# Designing a minibinder for a Bacterial toxin 50 domain-containing protein

Target sequence, from a Eubacteriales protein: MPQISASTITKKIANGEYSLKLSQQQYDKHRNGTRDYERYKEQRERKGYGPQSRLLINKEESQEIIVKQSGTGIIKIRKDGSPTNIEQITCDRVIGEYYQKGKWVSTNKAAIHHGRRESHLVPIKGSNYD

Starting minibinder, 66 residues: MSKKEKNLSKKQKKILRKIIKRYLEINIALFLMKMDAKKLGADPKAVKLIDQIMSPLAKINMLIMN

Modelled complex:
């Protein structure tokens, strides 16, 4: 299983290649009841997928997790060996739910989607997968 | 990039990035110490205190970068 060191992520944040600032729009896309959530859900359903994961924490909590836990997780590696901008972390509490087999399942695991201007947090399934 | 960073001079941006780098160094050290303490089987109170230190550190960085 490929992995990437914490120093790579922290270097990118220090160099300004990644931002610690939470994206309001991306937060809303994963917050149940928002217009952005419904639009993203519709896009996924057109592609044959279930609804996207949803956050149970507010913006301040999400922002704090991004600042506190960036660089502590594992970067997802593409099949060709190149790193993605996605860092998988484990939180100290349940932060959201993912949809599986018709049910919402609570999780303390999240993906930080690192971006140059803004980053965001997505709840993910609580098991490792290829 | 934060709102504050957009309004900063070149010198101020360099200072801000230095602060963020120092925060990241401290934060990673605390995280690794927490993981090592868990592996050692240390008193759960010690692990909790390390985590409690990391929270206000993160809030300091949030205040400075905003």
């Amino acid at each position: 299983m490929p992995q990437i060191s914490a120093s790579t992520i922290t270097k990118k944040i220090a160099n300004g290649e990644y931002s610690l600032k939470l994206s309001q729009q991306q937060y809303d896309k994963h917050r149940n009841g928002t217009r952005d959530y419904e639009r993203y859900k519709e896009q996924r359903e057109r592609k044959g997928y279930g609804p996207q994961s949803r956050l149970l924490i507010n913006k301040e909590e999400s922002q704090e997790i991004i600042v506190k836990q960036s660089g502590t997780g594992i970067i997802k590696i593409r099949k060709d060996g190149s790193p993605t901008n996605i860092e998988q972390i484990t939180c100290d509490r349940v932060i959201g739910e993912y949809y599986q087999k018709g049910k919402w399942v609570s999780t303390n695991k999240a993906a930080i989607h690192h971006g140059r201007r803004e980053s965001h947090l997505v709840p993910i399934k609580g098991s490792n997968y290829d | 990039m934060s709102k504050k960073e957009k309004n900063l001079s070149k010198k101020q941006k360099k200072i801000l990035r230095k602060i963020i780098k120092r925060y990241l160094e401290i934060n990673i050290a605390l995280f690794l110490m927490k993981m090592d303490a868990k592996k050692l089987g240390a008193d759960p109170k010690a692990v909790k205190l390390i985590d409690q230190i990391m929270s206000p550190l993160a809030k300091i960085n949030m205040l400075i970068m905003n």

The site combines two helical stretches of the target, around T10 to A14 and Q63 to K68, with loop residues including L20 and T72. The binder's second helix reaches both stretches, while its third lies mainly along the latter. All structures and binding outcomes here are computed predictions, not measurements.

Each design is compared with the incumbent, the best design so far. Residues belong to the binder unless identified as the target's.

## 1. K3Y, Y23K, F31Y, A58W

Problem: Is binding preserved, improved or reduced following these mutations?

Solution: Predicted binding is reduced. In the incumbent, Y23 hydrogen-bonds to the backbone of target V67, F31 rests on target T72, and A58 fits against target V67 and K68; K3 has no steady partner. The variant cannot be placed reliably. Tryptophan may crowd position 58, but no mutation is isolated.

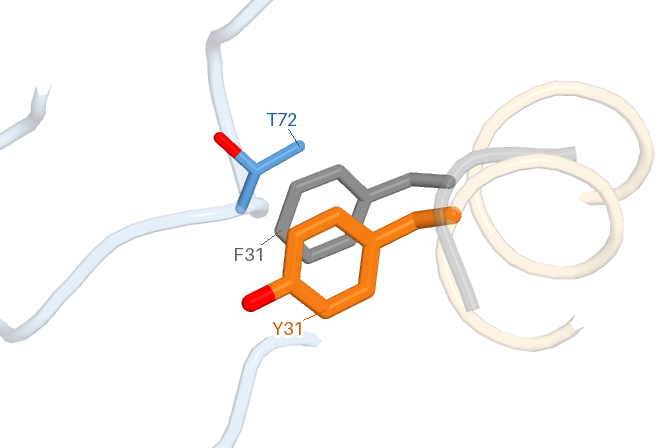
F31Y near target T72, with the old side chain gray, the new one orange and the target's residues blue. The close-ups each come from a single predicted structure, whose polar contacts are dashed; a bond that most other predictions lack is treated as absent in the text.

## 2. M1Q, Y23E, D51I, S55Q

Problem: Is this version a better binder than the incumbent?

Solution: No, it is predicted to be poorer, with no dependable pose. D51 forms a salt bridge with target K68, and S55 hydrogen-bonds to the same lysine. Isoleucine cannot supply that charge, which may contribute alongside the other mutations.

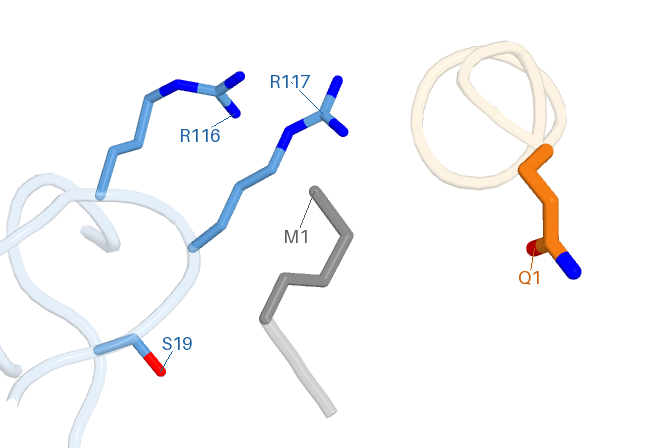
M1Q near target S19, R116 and R117.

## 3. M1L

Problem: What happens to binding in the M1L variant?

Solution: It is expected to stay about the same, so the incumbent remains. M1 makes a backbone-to-backbone hydrogen bond with target R117, whereas leucine only grazes it. This terminal contact appears dispensable.

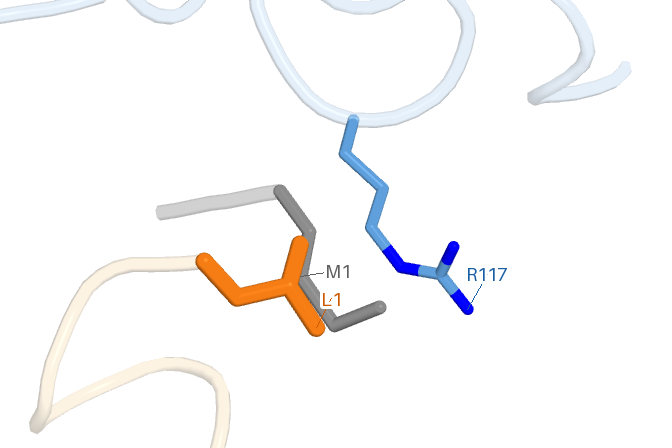
M1L beside target R117.

## 4. N27T

Problem: Would N27T make the binder bind any differently?

Solution: Yes, more weakly in the prediction. N27, on helix 2, hydrogen-bonds to the backbone of target K68. Shorter, branched threonine may fit poorly there, although the variant's placement is too uncertain to tell.

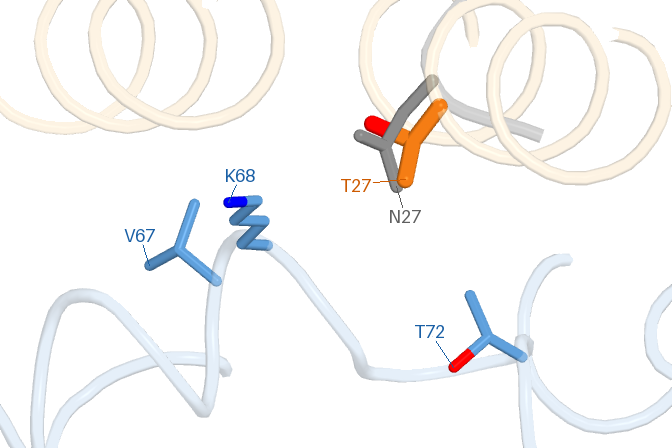
N27T near target V67, K68 and T72.

## 5. M1F, D51E, M54Q, N61K

Problem: Do these mutations help or hurt?

Solution: They hurt predicted binding, and no clear pose emerges. On helix 3, D51 pairs with target K68, M54 brushes it, and N61 lies against target V67. Longer side chains at 51 and 61 may fit badly, but the effects cannot be separated.

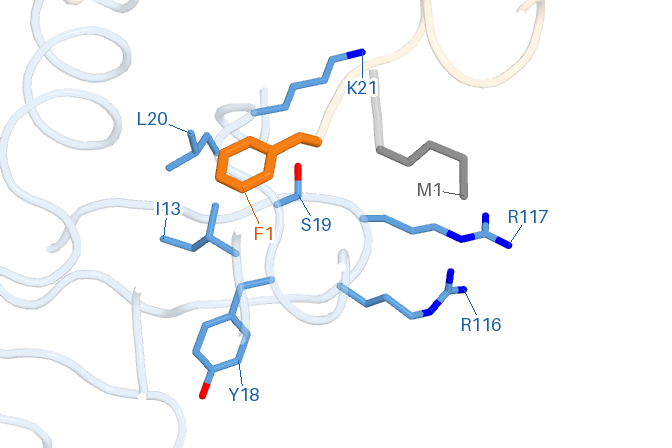
M1F near target Y18, S19, R116 and R117.

## 6. K21N

Problem: Does K21N preserve, improve or reduce binding?

Solution: It reduces modelled binding and leaves the pose unresolved. Binder K21 leans on target A14, probably through its hydrocarbon stem. Asparagine brings a polar group closer to the helix, which may suit that nonpolar contact less well.

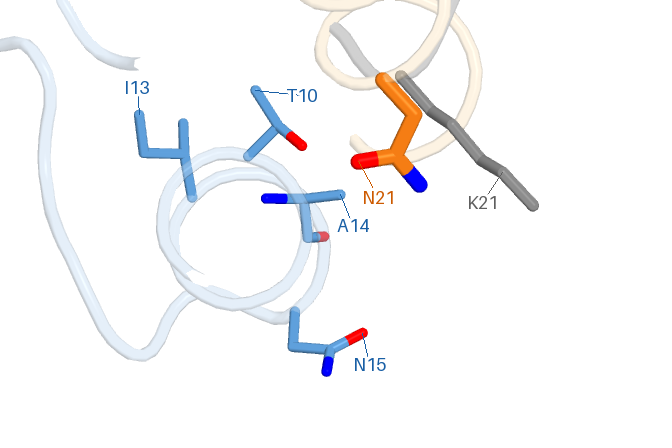
K21N near target T10, I13, A14 and N15.

## 7. M1Q, S55Y

Problem: Does this pair make a better binder?

Solution: No, the prediction is a poorer binder, without a trustworthy pose. Since position 1 tolerates leucine, suspicion falls on S55Y, which puts a large ring where serine hydrogen-bonds to target K68. M1Q could still contribute.

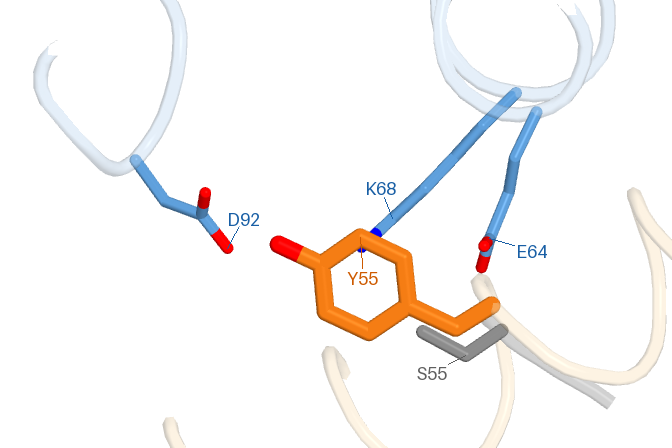
S55Y near target E64, K68 and D92.

## 8. P56T

Problem: What happens to binding with P56T?

Solution: Predicted binding goes up, and this design becomes the incumbent. Neither residue makes steady contact with the target, so contacts do not explain the gain. Proline lacks the backbone hydrogen used in helical bonding, so replacing it may steady helix 3.

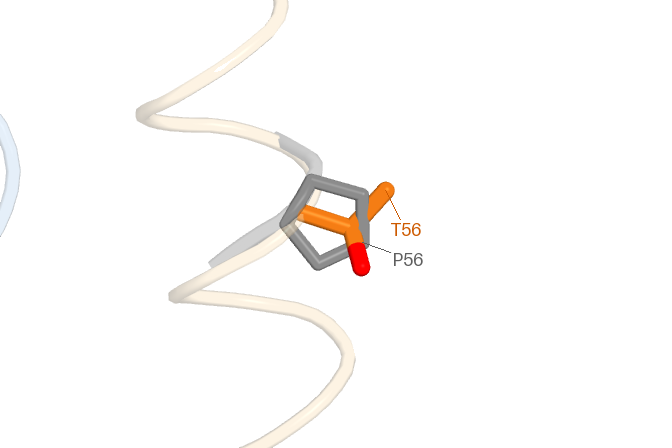
P56T, with no target residue close enough to draw.

## 9. Y23M, M54R

Problem: Would this pair bind any differently from the incumbent?

Solution: Yes, more strongly by prediction, and both mutations are kept. Where M54 only brushes target K68, R54 lies against it and hydrogen-bonds to its backbone, despite their like charges. M23 gives up tyrosine's contacts with target V67.

Along helix 2, R17 now meets target A14 and G16, and I20 meets target I13. L24 leaves target I13 and A14, and N27 loses its hydrogen bond. The new arginine is a plausible contributor, but neither mutation is tested alone.

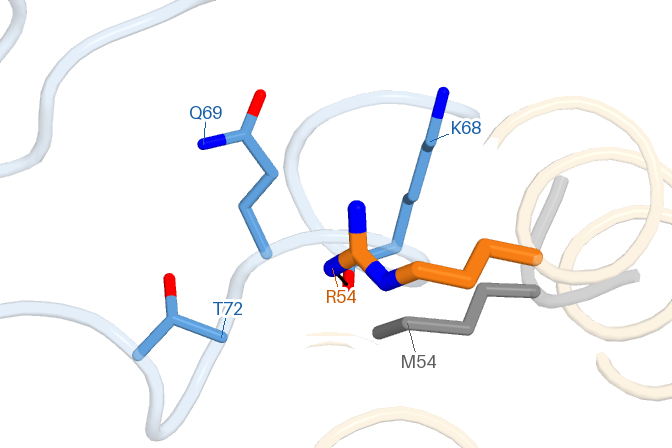
M54R near target K68, Q69 and T72.

## 10. S2T, N7K, E25A, K39S

Problem: Does this combination help or hurt?

Solution: It hurts predicted binding greatly. Of the replaced residues, only E25 has a steady partner, target T10, and alanine loses it. R17 also loses target A14 and G16. L24 regains target I13 and N27 its hydrogen bond, apparently without compensating.

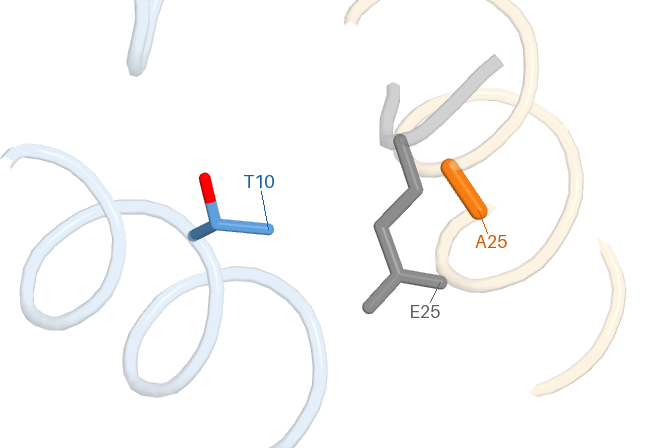
E25A beside target T10.

## 11. K21A, L24F, N27Q, S55D

Problem: Is binding preserved, improved or reduced here?

Solution: Computed binding is sharply reduced. F24 adds target I9, I13 and L20 to leucine's contacts, Q27 rests on target K68, and A21 keeps target A14 but loses target T10. D55 forms a salt bridge with target K68 while approaching the negative target E64. Repulsion there, or R17's lost hold on target A14, may outweigh the additions.

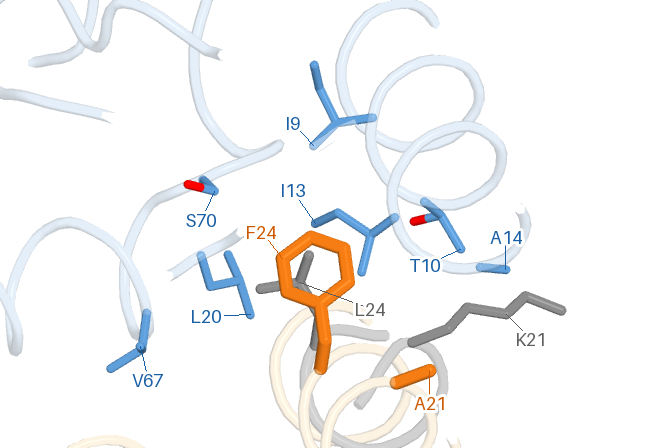
L24F and K21A near target I9, T10, I13, A14, L20 and S70.

## 12. S2Q, L24Y, I28F, S55W

Problem: Is this version better than the incumbent?

Solution: No, it is predicted to be far poorer and cannot be positioned reliably. L24 sits against target T10 and S70, I28 against target A6 and G71, and S55 bonds to target K68. Aromatic rings at all three may overfill the interface.

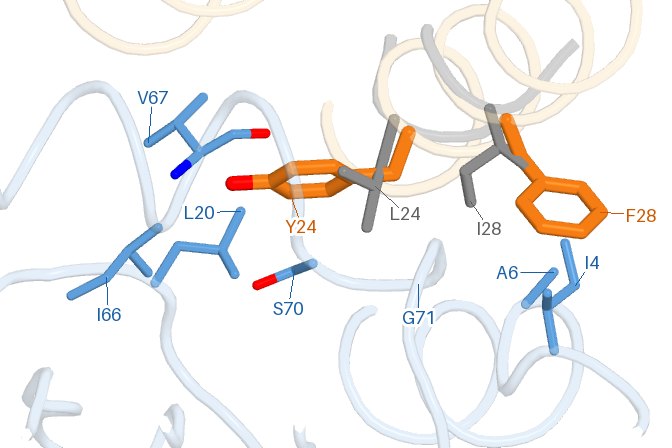
L24Y and I28F near target A6, L20, S70 and G71.

## 13. N27D

Problem: What happens to binding in the N27D variant?

Solution: It is expected to fall steeply, with no convincing pose. N27 now only skims target K68, so lost contacts explain little. Aspartate is similar in size but charged and cannot donate a side-chain hydrogen bond, which may be costly near the target's backbone carbonyls.

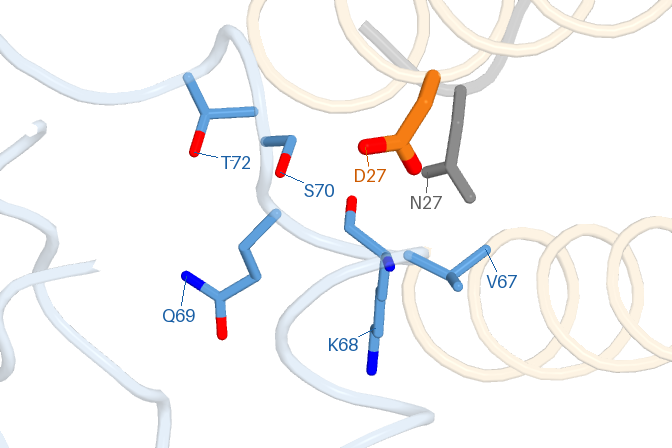
N27D near target V67, K68, Q69 and S70.

## 14. R17V, S55W

Problem: Would these mutations change how the binder binds?

Solution: Yes, modelled binding is much weaker, and the pose is uncertain. Valine cannot reproduce R17's long reach to hydrogen-bond with the backbone of target A14, and tryptophan may crowd serine's place beside target K68. Either or both could be responsible.

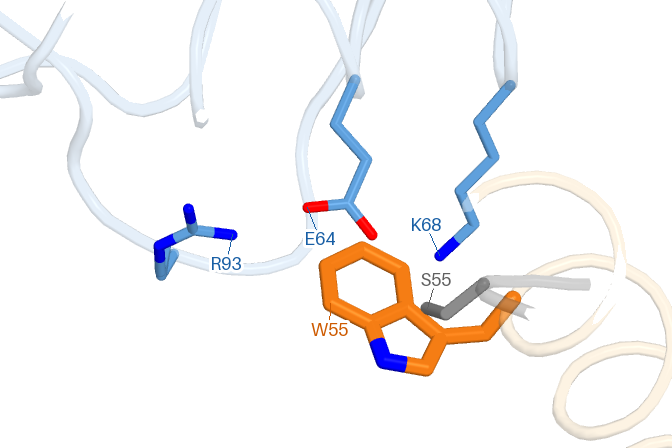
S55W near target E64, K68 and R93.

## 15. S2T, K21A, L32H, S55T

Problem: Does this set help or hurt?

Solution: It helps predicted binding, and all four mutations enter the incumbent. A21 nestles against target I13 and A14, where lysine meets target T10 and A14. T55 keeps the hydrogen bond to target K68, and D51 regains its salt bridge there. H32 loses leucine's contact with target I4, I20 leaves target I13, and T2 has no steady partner. Compact residues at 21 and 55 may seat the helices better, though the credit belongs to the set.

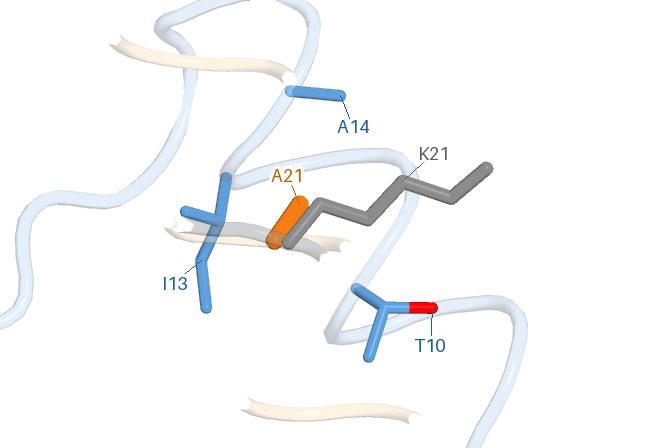
K21A near target T10, I13 and A14.

## 16. F31H, R54V

Problem: Does this pair preserve, improve or reduce binding?

Solution: It reduces predicted binding. H31 still touches target T72 and V54 still touches target K68, but arginine's hydrogen bond to that backbone disappears. This loss, or the more polar ring at 31, may outweigh a new salt bridge between K34 and target D92.

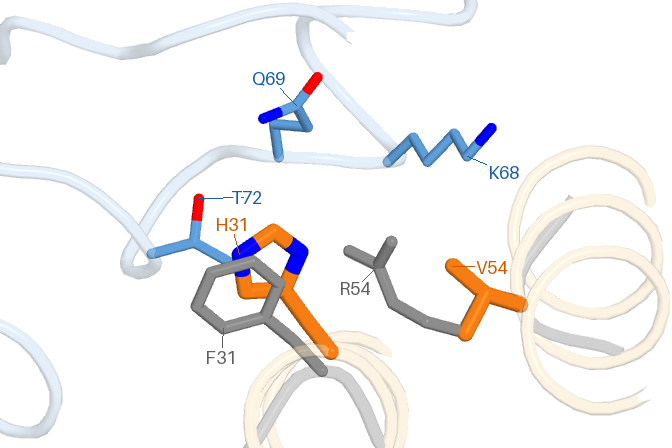
R54V and F31H near target K68, Q69 and T72.

## 17. A21H, A58L

Problem: Is this design a better binder than the incumbent?

Solution: No, it is computed to be much poorer. H21 hydrogen-bonds to target T10 and touches target K11 and A14, while L58 retains target V67 and K68. However, the pose shifts and R17 loses target A14 and G16, suggesting that added bulk displaces the binder.

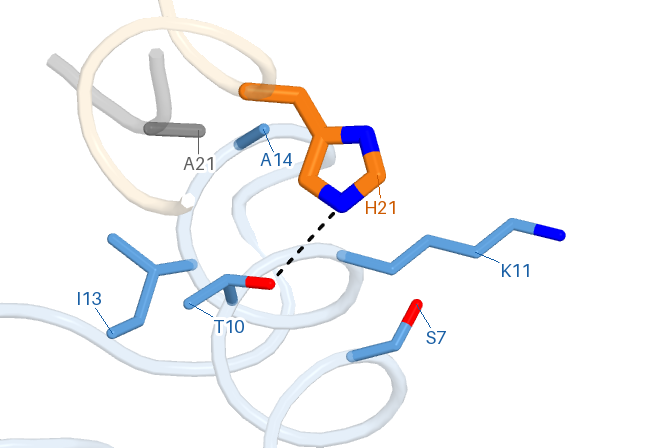
A21H near target T10, K11, I13 and A14.

## 18. A21F

Problem: What happens to binding with A21F?

Solution: It is predicted to go down. Phenylalanine keeps target A14 but trades target I13 for T10. L24 gains target I13 and K59 gains target E64, yet R17 again loses its contacts. A rigid ring at 21 may keep R17 from settling.

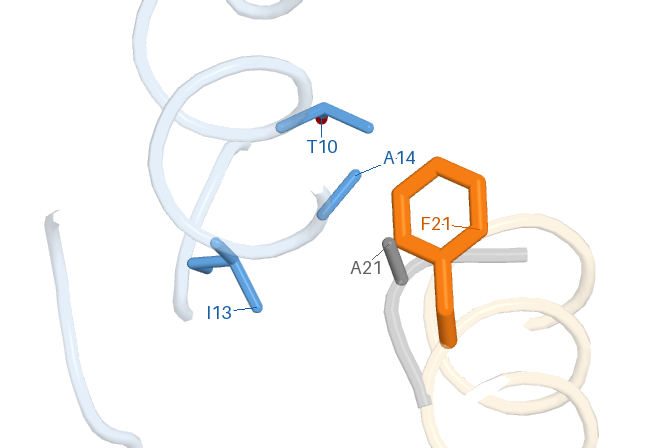
A21F near target T10, I13 and A14.

## What this target wants

Design 15 is the best overall, with a confidently modelled interface and far better predicted binding than the start. It carries S2T, K21A, Y23M, L32H, M54R, S55T and P56T.

Final sequence: MTKKEKNLSKKQKKILRKIIARMLEINIALFHMKMDAKKLGADPKAVKLIDQIRTTLAKINMLIMN

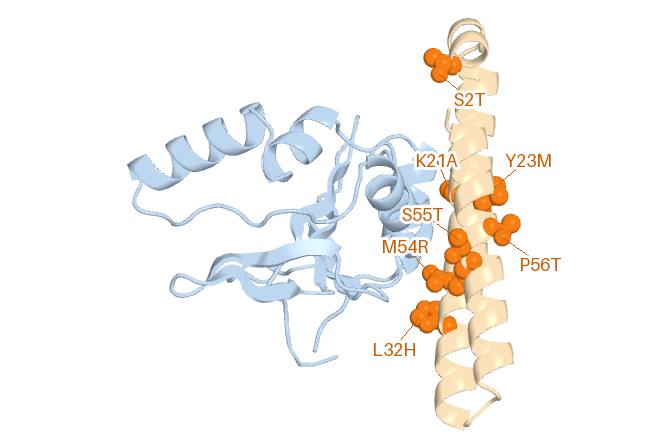
The final complex, with the target pale blue, the binder pale orange and side chains changed from the start as orange spheres.

On helix 3, the predictions favor surrounding target K68 with an acidic D51, a long hydrogen-bond donor in R54, and a small hydroxyl-bearing residue at 55. Small A58, together with N61, M62 and M65, covers target V67. Threonine is preferred to proline at 56.

On helix 2, they favor R17 reaching the backbone of target A14, alanine at 21, and neutral asparagine at 27. Aliphatic L24 and I28, with E25 and aromatic F31, cover target A6, T10 and the S70 to T72 loop.

Single mutations argue against asparagine or phenylalanine at 21 and threonine or aspartate at 27. Bulkier residues at 24, 28, 55 and 58 also look unfavorable, though only tested in combinations. Extra contacts gained while R17 loses its hold consistently accompany weaker predicted binding.